# Fitting a nanobody to a helix and a strand edge

How do you grip a surface that mixes greasy side chains, charges and bare backbone? This site sets a partly hydrophobic helix beside the edge of a strand, and any polar group that a binder covers needs a partner to replace water. Our target is a group I intron-associated PD-(D/E)XK endonuclease from Caldifermentibacillus hisashii.

The target sequence, possibly a single domain: MANEAITKGRHAELIAITALLANGWTVMEPTAPDVYDLGITRPGSTEFRRVQVKMARLRHKDGTDWVVVNGTRNNGEYYGTDEIDYFIGVHDGVAYMFKNRGLSEYWCKPSELDERWTRLDASITNLSEAI

The starting nanobody: QVQLQESGGGLVQAGGSLRLSCAASGSISSIATMGWYRQAPGKLRELVAAITDLGLEYYADSVKGRFTISRDNAKNTVYLQMNSLKAEDTAVYYCNAVYRSGVRFYNYWGQGTQVTVSS

Co-folded model of the target and the binder:
């Protein structure tokens, strides 16, 4: 049996890869283990971005639900802004991308996810917003 | 090249059931994830369900307990069993396959199959 933590991590990575590809990113992973889970770039860009993928968790605090993404390594150290460009938090099968700010945790209300973080489930030019 | 062929869409009454199939053909070694997205008119395409090559399943909250995804790796085919269908399940359903070649990931989309749930 795969370790539950390892299985959840792989699950989150596959969701993120799927969402990134659907949003037009080129997606790669390092040949050997590295500080980032995925490397991404736009077609035709020379800009390489390093991404750490996390399964988000739901936490109840002060009568309100929060989506929480952990910004630390297993050893408790923060990811440096010079090491990781973005996090992808996977919540309820939806990948949300946001910039690494060197924090230990990132908190967002479920009602504000689309406003505060970049939702990656849109896979094409957004025709639904056309007039 | 990888090609995806959806089938099983159609018209069904609310509370009914439908089973979608998606077969992958072509150069299809190393398919990592197969799944279903849907898009209703005027809305964004959304993930419905996905299944990895390890058999890990994901479901959108709106379909949990009603939809079941399954995969036949020998046939490179994914199925979506849709039970207790509701009007809000009306959409074009797209099959998606993610495969790995070297260090890079790729995806392919089907042409879509219409599911219409009447009241």
């Amino acid at each position: 049996m795969a370790n539950e933590a390892i299985t959840k991590g792989r699950h989150a990575e596959l969701i993120a890869i799927t969402a990134l590809l659907a949003n037009g990113w080129t997606v790669m992973e390092p040949t050997a283990p590295d500080v980032y889970d995925l490397g991404i770039t736009r077609p035709g860009s020379t800009e390489f971005r390093r991404v750490q993928v996390k399964m988000a968790r739901l936490r109840h605090k002060d009568g309100t639900d929060w989506v929480v993404v952990n910004g630390t390594r297993n050893n408790g150290e923060y990811y440096g802004t010079d090491e990781i460009d973005y996090f992808i938090g996977v919540h309820d099968g939806v990948a949300y991308m946001f910039k690494n700010r060197g924090l230990s945790e990132y908190w967002c209300k479920p009602s504000e996810l689309d406003e505060r973080w970049t939702r990656l489930d849109a896979s094409i030019t957004n025709l639904s917003e056309a007039i | 090249q990888v090609q995806l062929q959806e089938s099983g869409g159609g018209l069904v009454q609310a509370g009914g059931s439908l089973r979608l199939s998606c077969a992958a053909s072509g150069s299809i070694s190393s398919i990592a994830t197969m799944g279903w997205y849907r898009q209703a008119p005027g809305k964004l395409r959304e993930l419905v369900a996905a299944i990895t090559d390890l058999g890990l399943e994901y479901y959108a909250d709106s379909v949990k307990g009603r939809f079941t995804i399954s995969r036949d790796n020998a046939k490179n085919t994914v199925y979506l069993q849709m039970n207790s269908l509701k009007a809000e399940d009306t959409a074009v359903y797209y099959c998606n396959a993610v495969y790995r070649s070297g260090v890079r990931f790729y995806n392919y989309w089907g042409q879509g199959t219409q599911v219409t749930v009447s009241s």

Numbering is sequential along each chain and follows no antibody scheme. All the structures and outcomes here are computed rather than measured, so real binding may differ.

## CDR1 and CDR2 at the helix

The short version for T to S at position 33 with L to S at 56: likely far better binding. Binder S33 settles against target L14, while position 56 draws back from target T7 and H11. Binder N107 also gains a hydrogen bond to the backbone of target T18. Perhaps the nanobody seats differently, though we cannot credit either swap alone. This variant becomes the current lead.

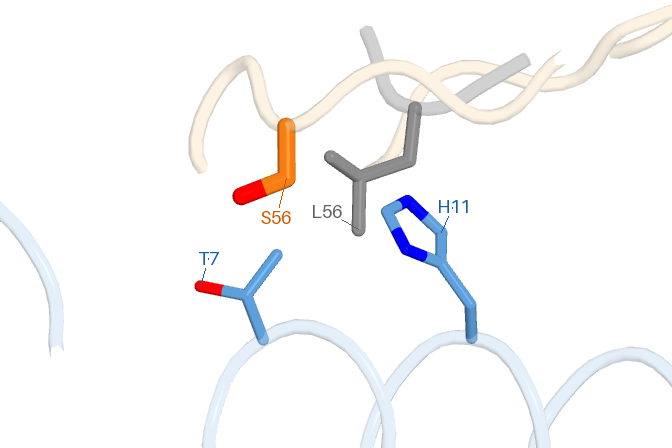
L to S at position 56 is shown with the old side chain gray, the new one orange, and target T7 and H11 blue. The close-ups each come from a single predicted structure, whose polar contacts are dashed; only those that persist from model to model count as bonds in the text.

Here we examine T to E at position 52 with S to N at 56. Predicted binding is greatly diminished, and the lead stands. Binder T52 had rested on target L14, where a charge may be unwelcome, but the variant has no reliable placement to check that against.

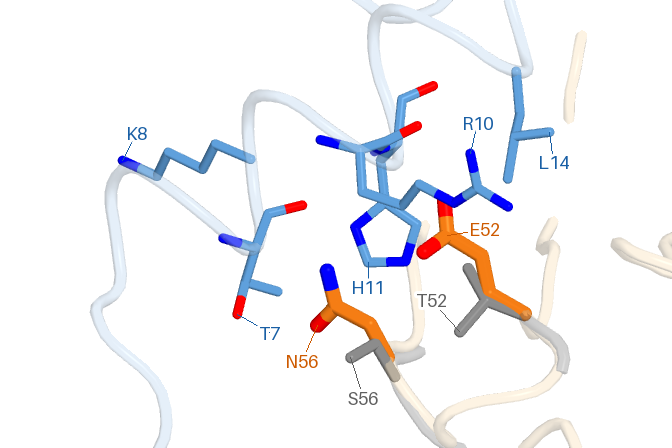
T to E at position 52 and S to N at 56 are overlaid on the earlier pose, near target R10, H11 and L14.

After S to L at position 33, Y to V at 58 and R to I at 104, the modelled affinity is much lower. The binder's tyrosine spanned target H11 and I15, whereas valine reaches only H11. CDR3 also loosens from target T26 and M28. Either loss could matter, and we keep none of these swaps.

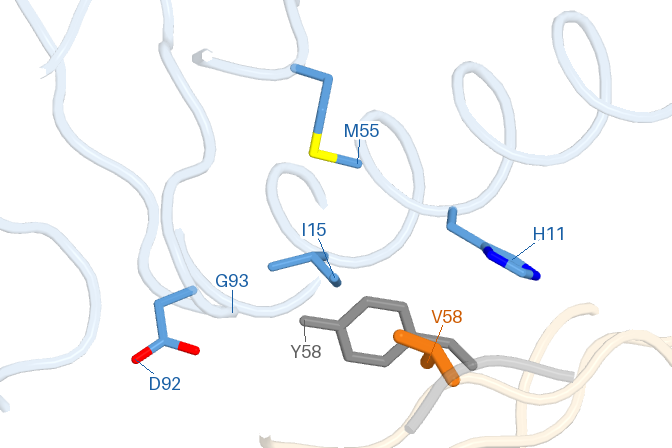
Y to V at position 58 appears with target H11, I15 and G93.

## The ends of CDR3 and the neighbouring loops

When E to P at position 57 and V to L at 98 enter the current lead, predicted binding improves. The backbone of binder P57 hydrogen-bonds to target H11, and binder L98 presses on target L14 and I17, which valine only grazed. Binder D61 also gains a backbone hydrogen bond with target D92. Both swaps carry forward, their separate contributions unknown.

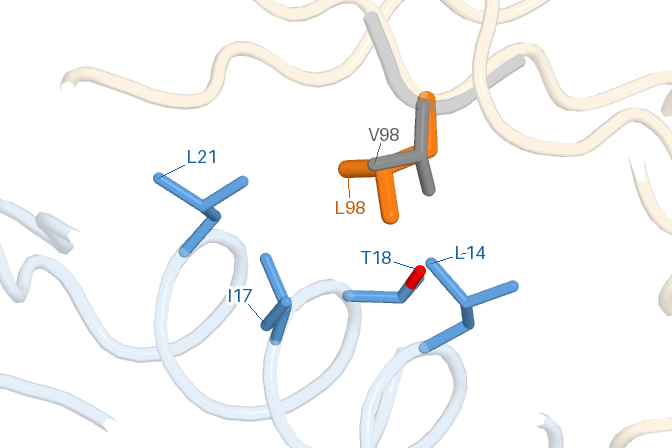
V to L at position 98 faces target L14, I17, T18 and L21.

Under S to G at position 30, A to V at 32 and N to L at 107, the computed affinity moves upward. Contacts at the CDR1 positions hardly change. Binder L107 gives up asparagine's hydrogen bond but lies across target T18, L21 and A22, a largely nonpolar patch that plausibly suits leucine. All three swaps join the current lead.

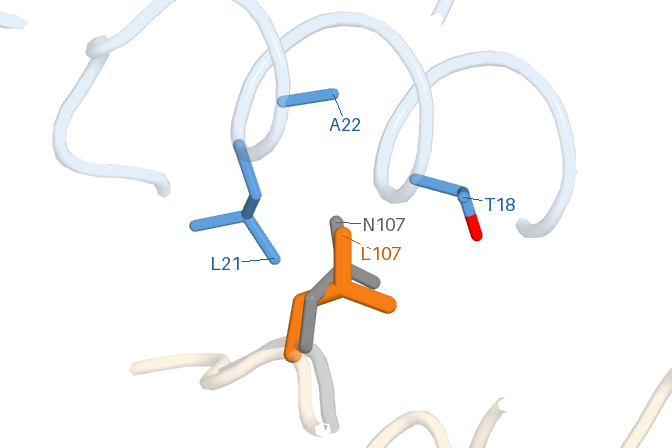
N to L at position 107 is shown beside target T18, L21 and A22.

## Around the target's H11 and E29

The short version for S to A at position 56 with R to Y at 100: likely far worse binding. In the current lead, binder S56 hydrogen-bonds to target H11, and binder R100 forms a salt bridge with target E29. Neither replacement keeps a lasting contact, and the nanobody shifts. Lost polar pairing is a reasonable explanation, and the lead stays.

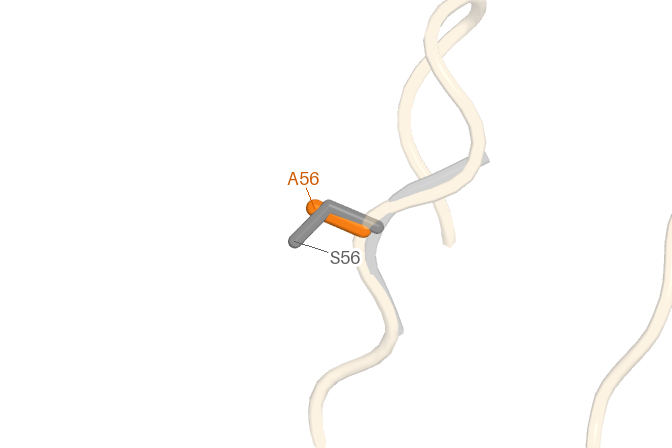
S to A at position 56 is shown with the old binder laid onto the new pose and no target residue near enough to draw.

Now take A to G at position 50 with R to H at 100. Expected binding is sharply diminished, so both are dropped. Histidine, shorter and mostly neutral, probably cannot replace the salt bridge to target E29, and glycine may loosen CDR2. Without a dependable structure, both ideas remain guesses.

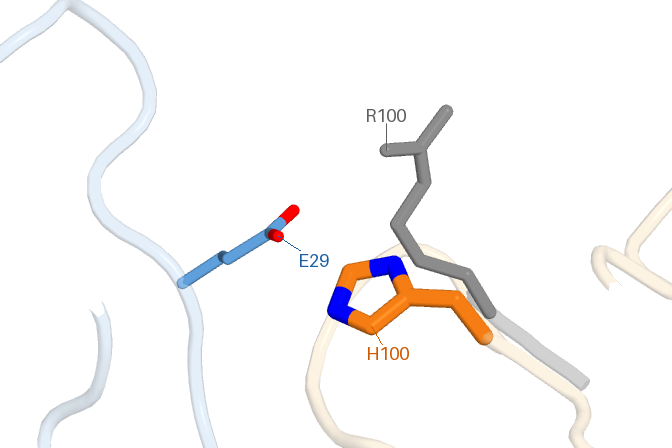
R to H at position 100 is overlaid on the earlier pose beside target E29.

After T to H at position 52, S to N at 56 and Y to L at 106, predicted affinity is lower. Binder H52 actually adds contact with target R10, H11 and L14, including a hydrogen bond to H11. But binder P57 and the side chain at 56 lose their bonds to that histidine, and CDR3 leaves target M28. The losses seem to outweigh the gain, and we keep the lead.

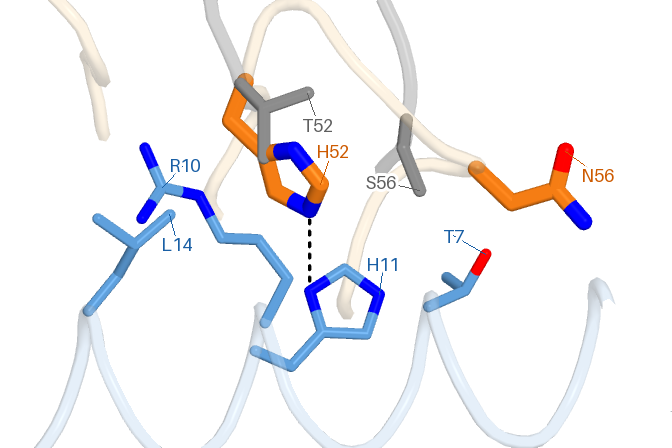
T to H at position 52 and S to N at 56 appear with target T7, R10, H11 and L14.

## CDR3 between helix and strand

When we put L to T at position 98 and R to K at 104 into the current lead, modelled binding holds about steady. Binder T98 trades nonpolar contact with target L14 and I17 for a hydrogen bond to target T18, which may compensate. Binder K104 only brushes the strand. Neither swap is kept.

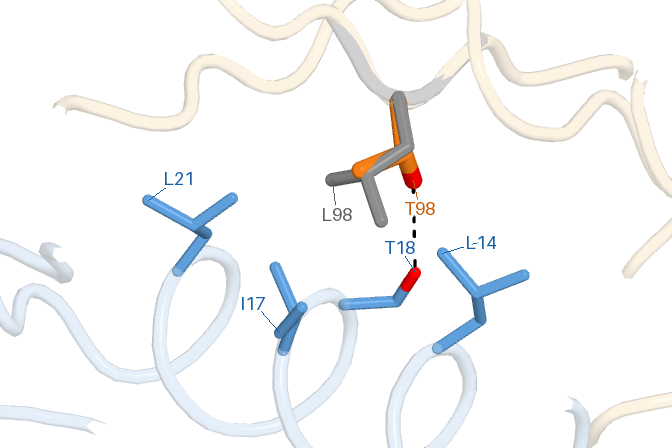
L to T at position 98 sits among target L14, I17, T18 and L21.

Under V to M at position 103 and R to K at 104, the computed affinity hardly moves. Binder M103 exchanges target M28 for T31, and binder K104 takes up target M28. The backbone hydrogen bond from position 103 to target E29 survives, which may explain the tolerance. The lead is unchanged.

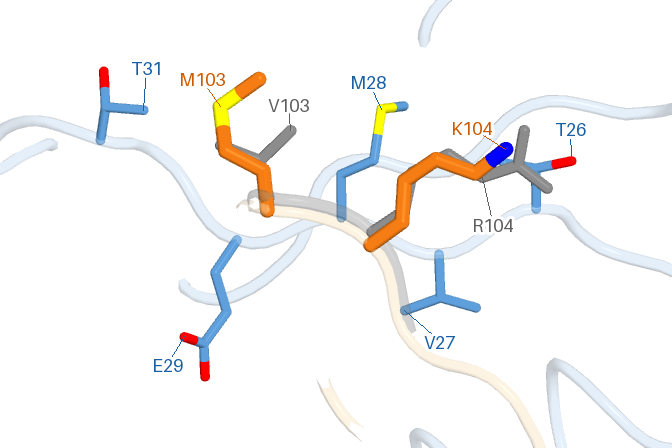
V to M at position 103 and R to K at 104 are shown along target T26, M28, E29 and T31.

The short version for R to L at position 104, F to K at 105 and L to D at 107: likely far worse binding. Binder F105 covered target I17 and V27 through E29, while binder L107 lay against target L21. Charges on such greasy surfaces are probably costly, although no trustworthy pose emerges. We discard the variant.

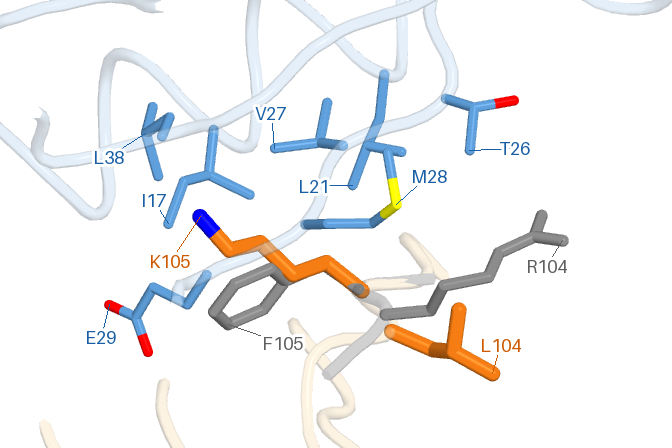
F to K at position 105 and R to L at 104 are overlaid on the earlier pose, near target I17, L21 and T26 through E29.

Here we examine S to F at position 33 with V to I at 103. Predicted binding is essentially unaffected, and the lead remains. Binder F33 extends to target I15, and binder I103 to target T31. Evidently, extra contact need not bring a benefit.

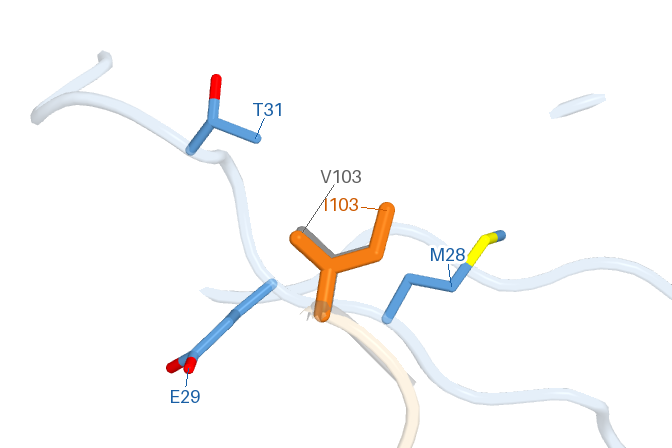
V to I at position 103 appears with target M28, E29 and T31.

After T to S at position 52, Y to R at 58 and F to L at 105, expected affinity is much lower. Binder R58 lacks tyrosine's hydrogen bond to the backbone of target G93, and binder L105 misses target M28. The nanobody moves, losing hydrogen bonds to target H11 and D92. The aromatic rings may help set its position, but neither is tested alone. We stay with the lead.

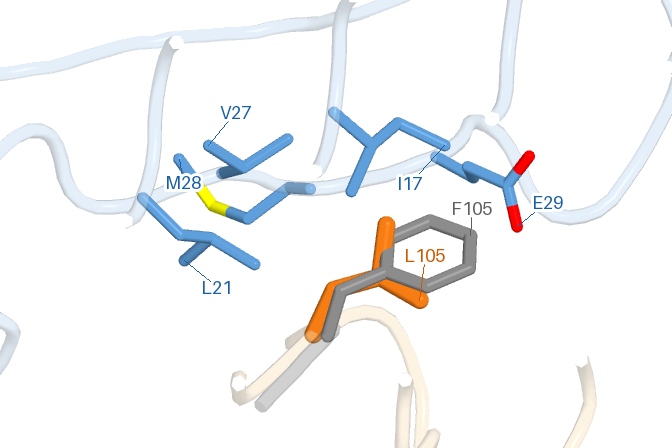
F to L at position 105 is shown with target I17, L21, V27, M28 and E29.

When L to M at position 98 and V to M at 103 are introduced, predicted binding declines steeply. Binder M98 still meets the helix, but the pose changes, costing binder S56 a hydrogen bond to target H11 and binder L107 its contact with target A22. Since binder M103 was tolerated earlier, suspicion falls on the longer side chain at 98. Neither swap is kept.

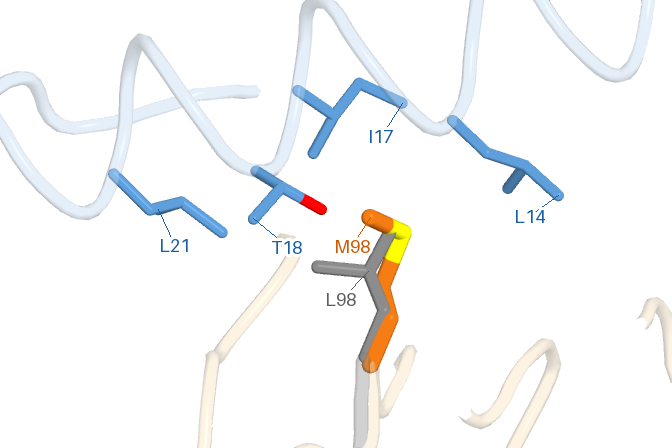
L to M at position 98 faces target L14, I17, T18 and L21.

Under T to H at position 52 and L to A at 98, the modelled affinity moves far downward, and the lead stands. Alanine may leave a gap over target L14 and I17, and binder H52 has appeared in a setback before. The placement is too uncertain for contacts to settle it.

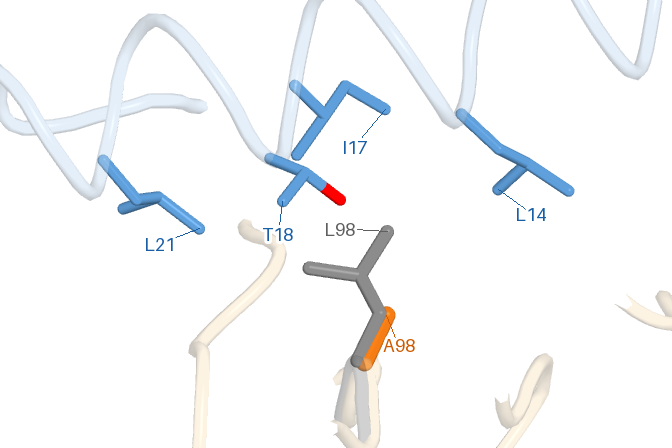
L to A at position 98 is overlaid on the earlier pose beside target L14, I17, T18 and L21.

## The whole interface

The best design overall carries G30, V32, S33, S56, P57, L98 and L107, and is predicted to bind far better than the start, with a confidently modelled interface.

Its sequence: QVQLQESGGGLVQAGGSLRLSCAASGSISGIVSMGWYRQAPGKLRELVAAITDLGSPYYADSVKGRFTISRDNAKNTVYLQMNSLKAEDTAVYYCNALYRSGVRFYLYWGQGTQVTVSS

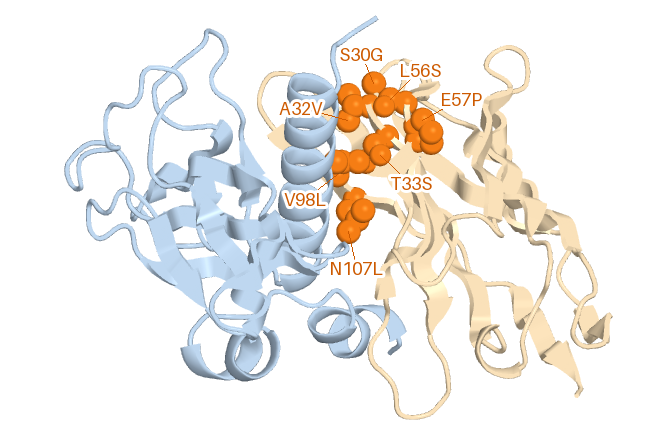
The final complex shows the target in pale blue and the binder in pale orange, with side chains that differ from the start as orange spheres.

So what does this target want? Along its helix, the predictions favor leucines at binder positions 98 and 107, with threonine apparently a workable alternative at 98. Around target H11, they favor hydrogen bonds from a small serine at binder position 56 and the backbone of binder P57, with binder Y58 reaching across to target G93. At the strand, they favor the aromatic binder F105, backbone pairing with target V27 and E29, and the positive binder R100 opposite that glutamate.

Binder positions 33, 103 and 104 allow some variety. Because every swap came with others, the cautions are inferences: avoid charges at binder positions 105 and 107, methionine or alanine at 98, and larger polar residues at 52. Above all, the predictions favor keeping the helix and strand contacts together over enlarging one at the expense of the rest.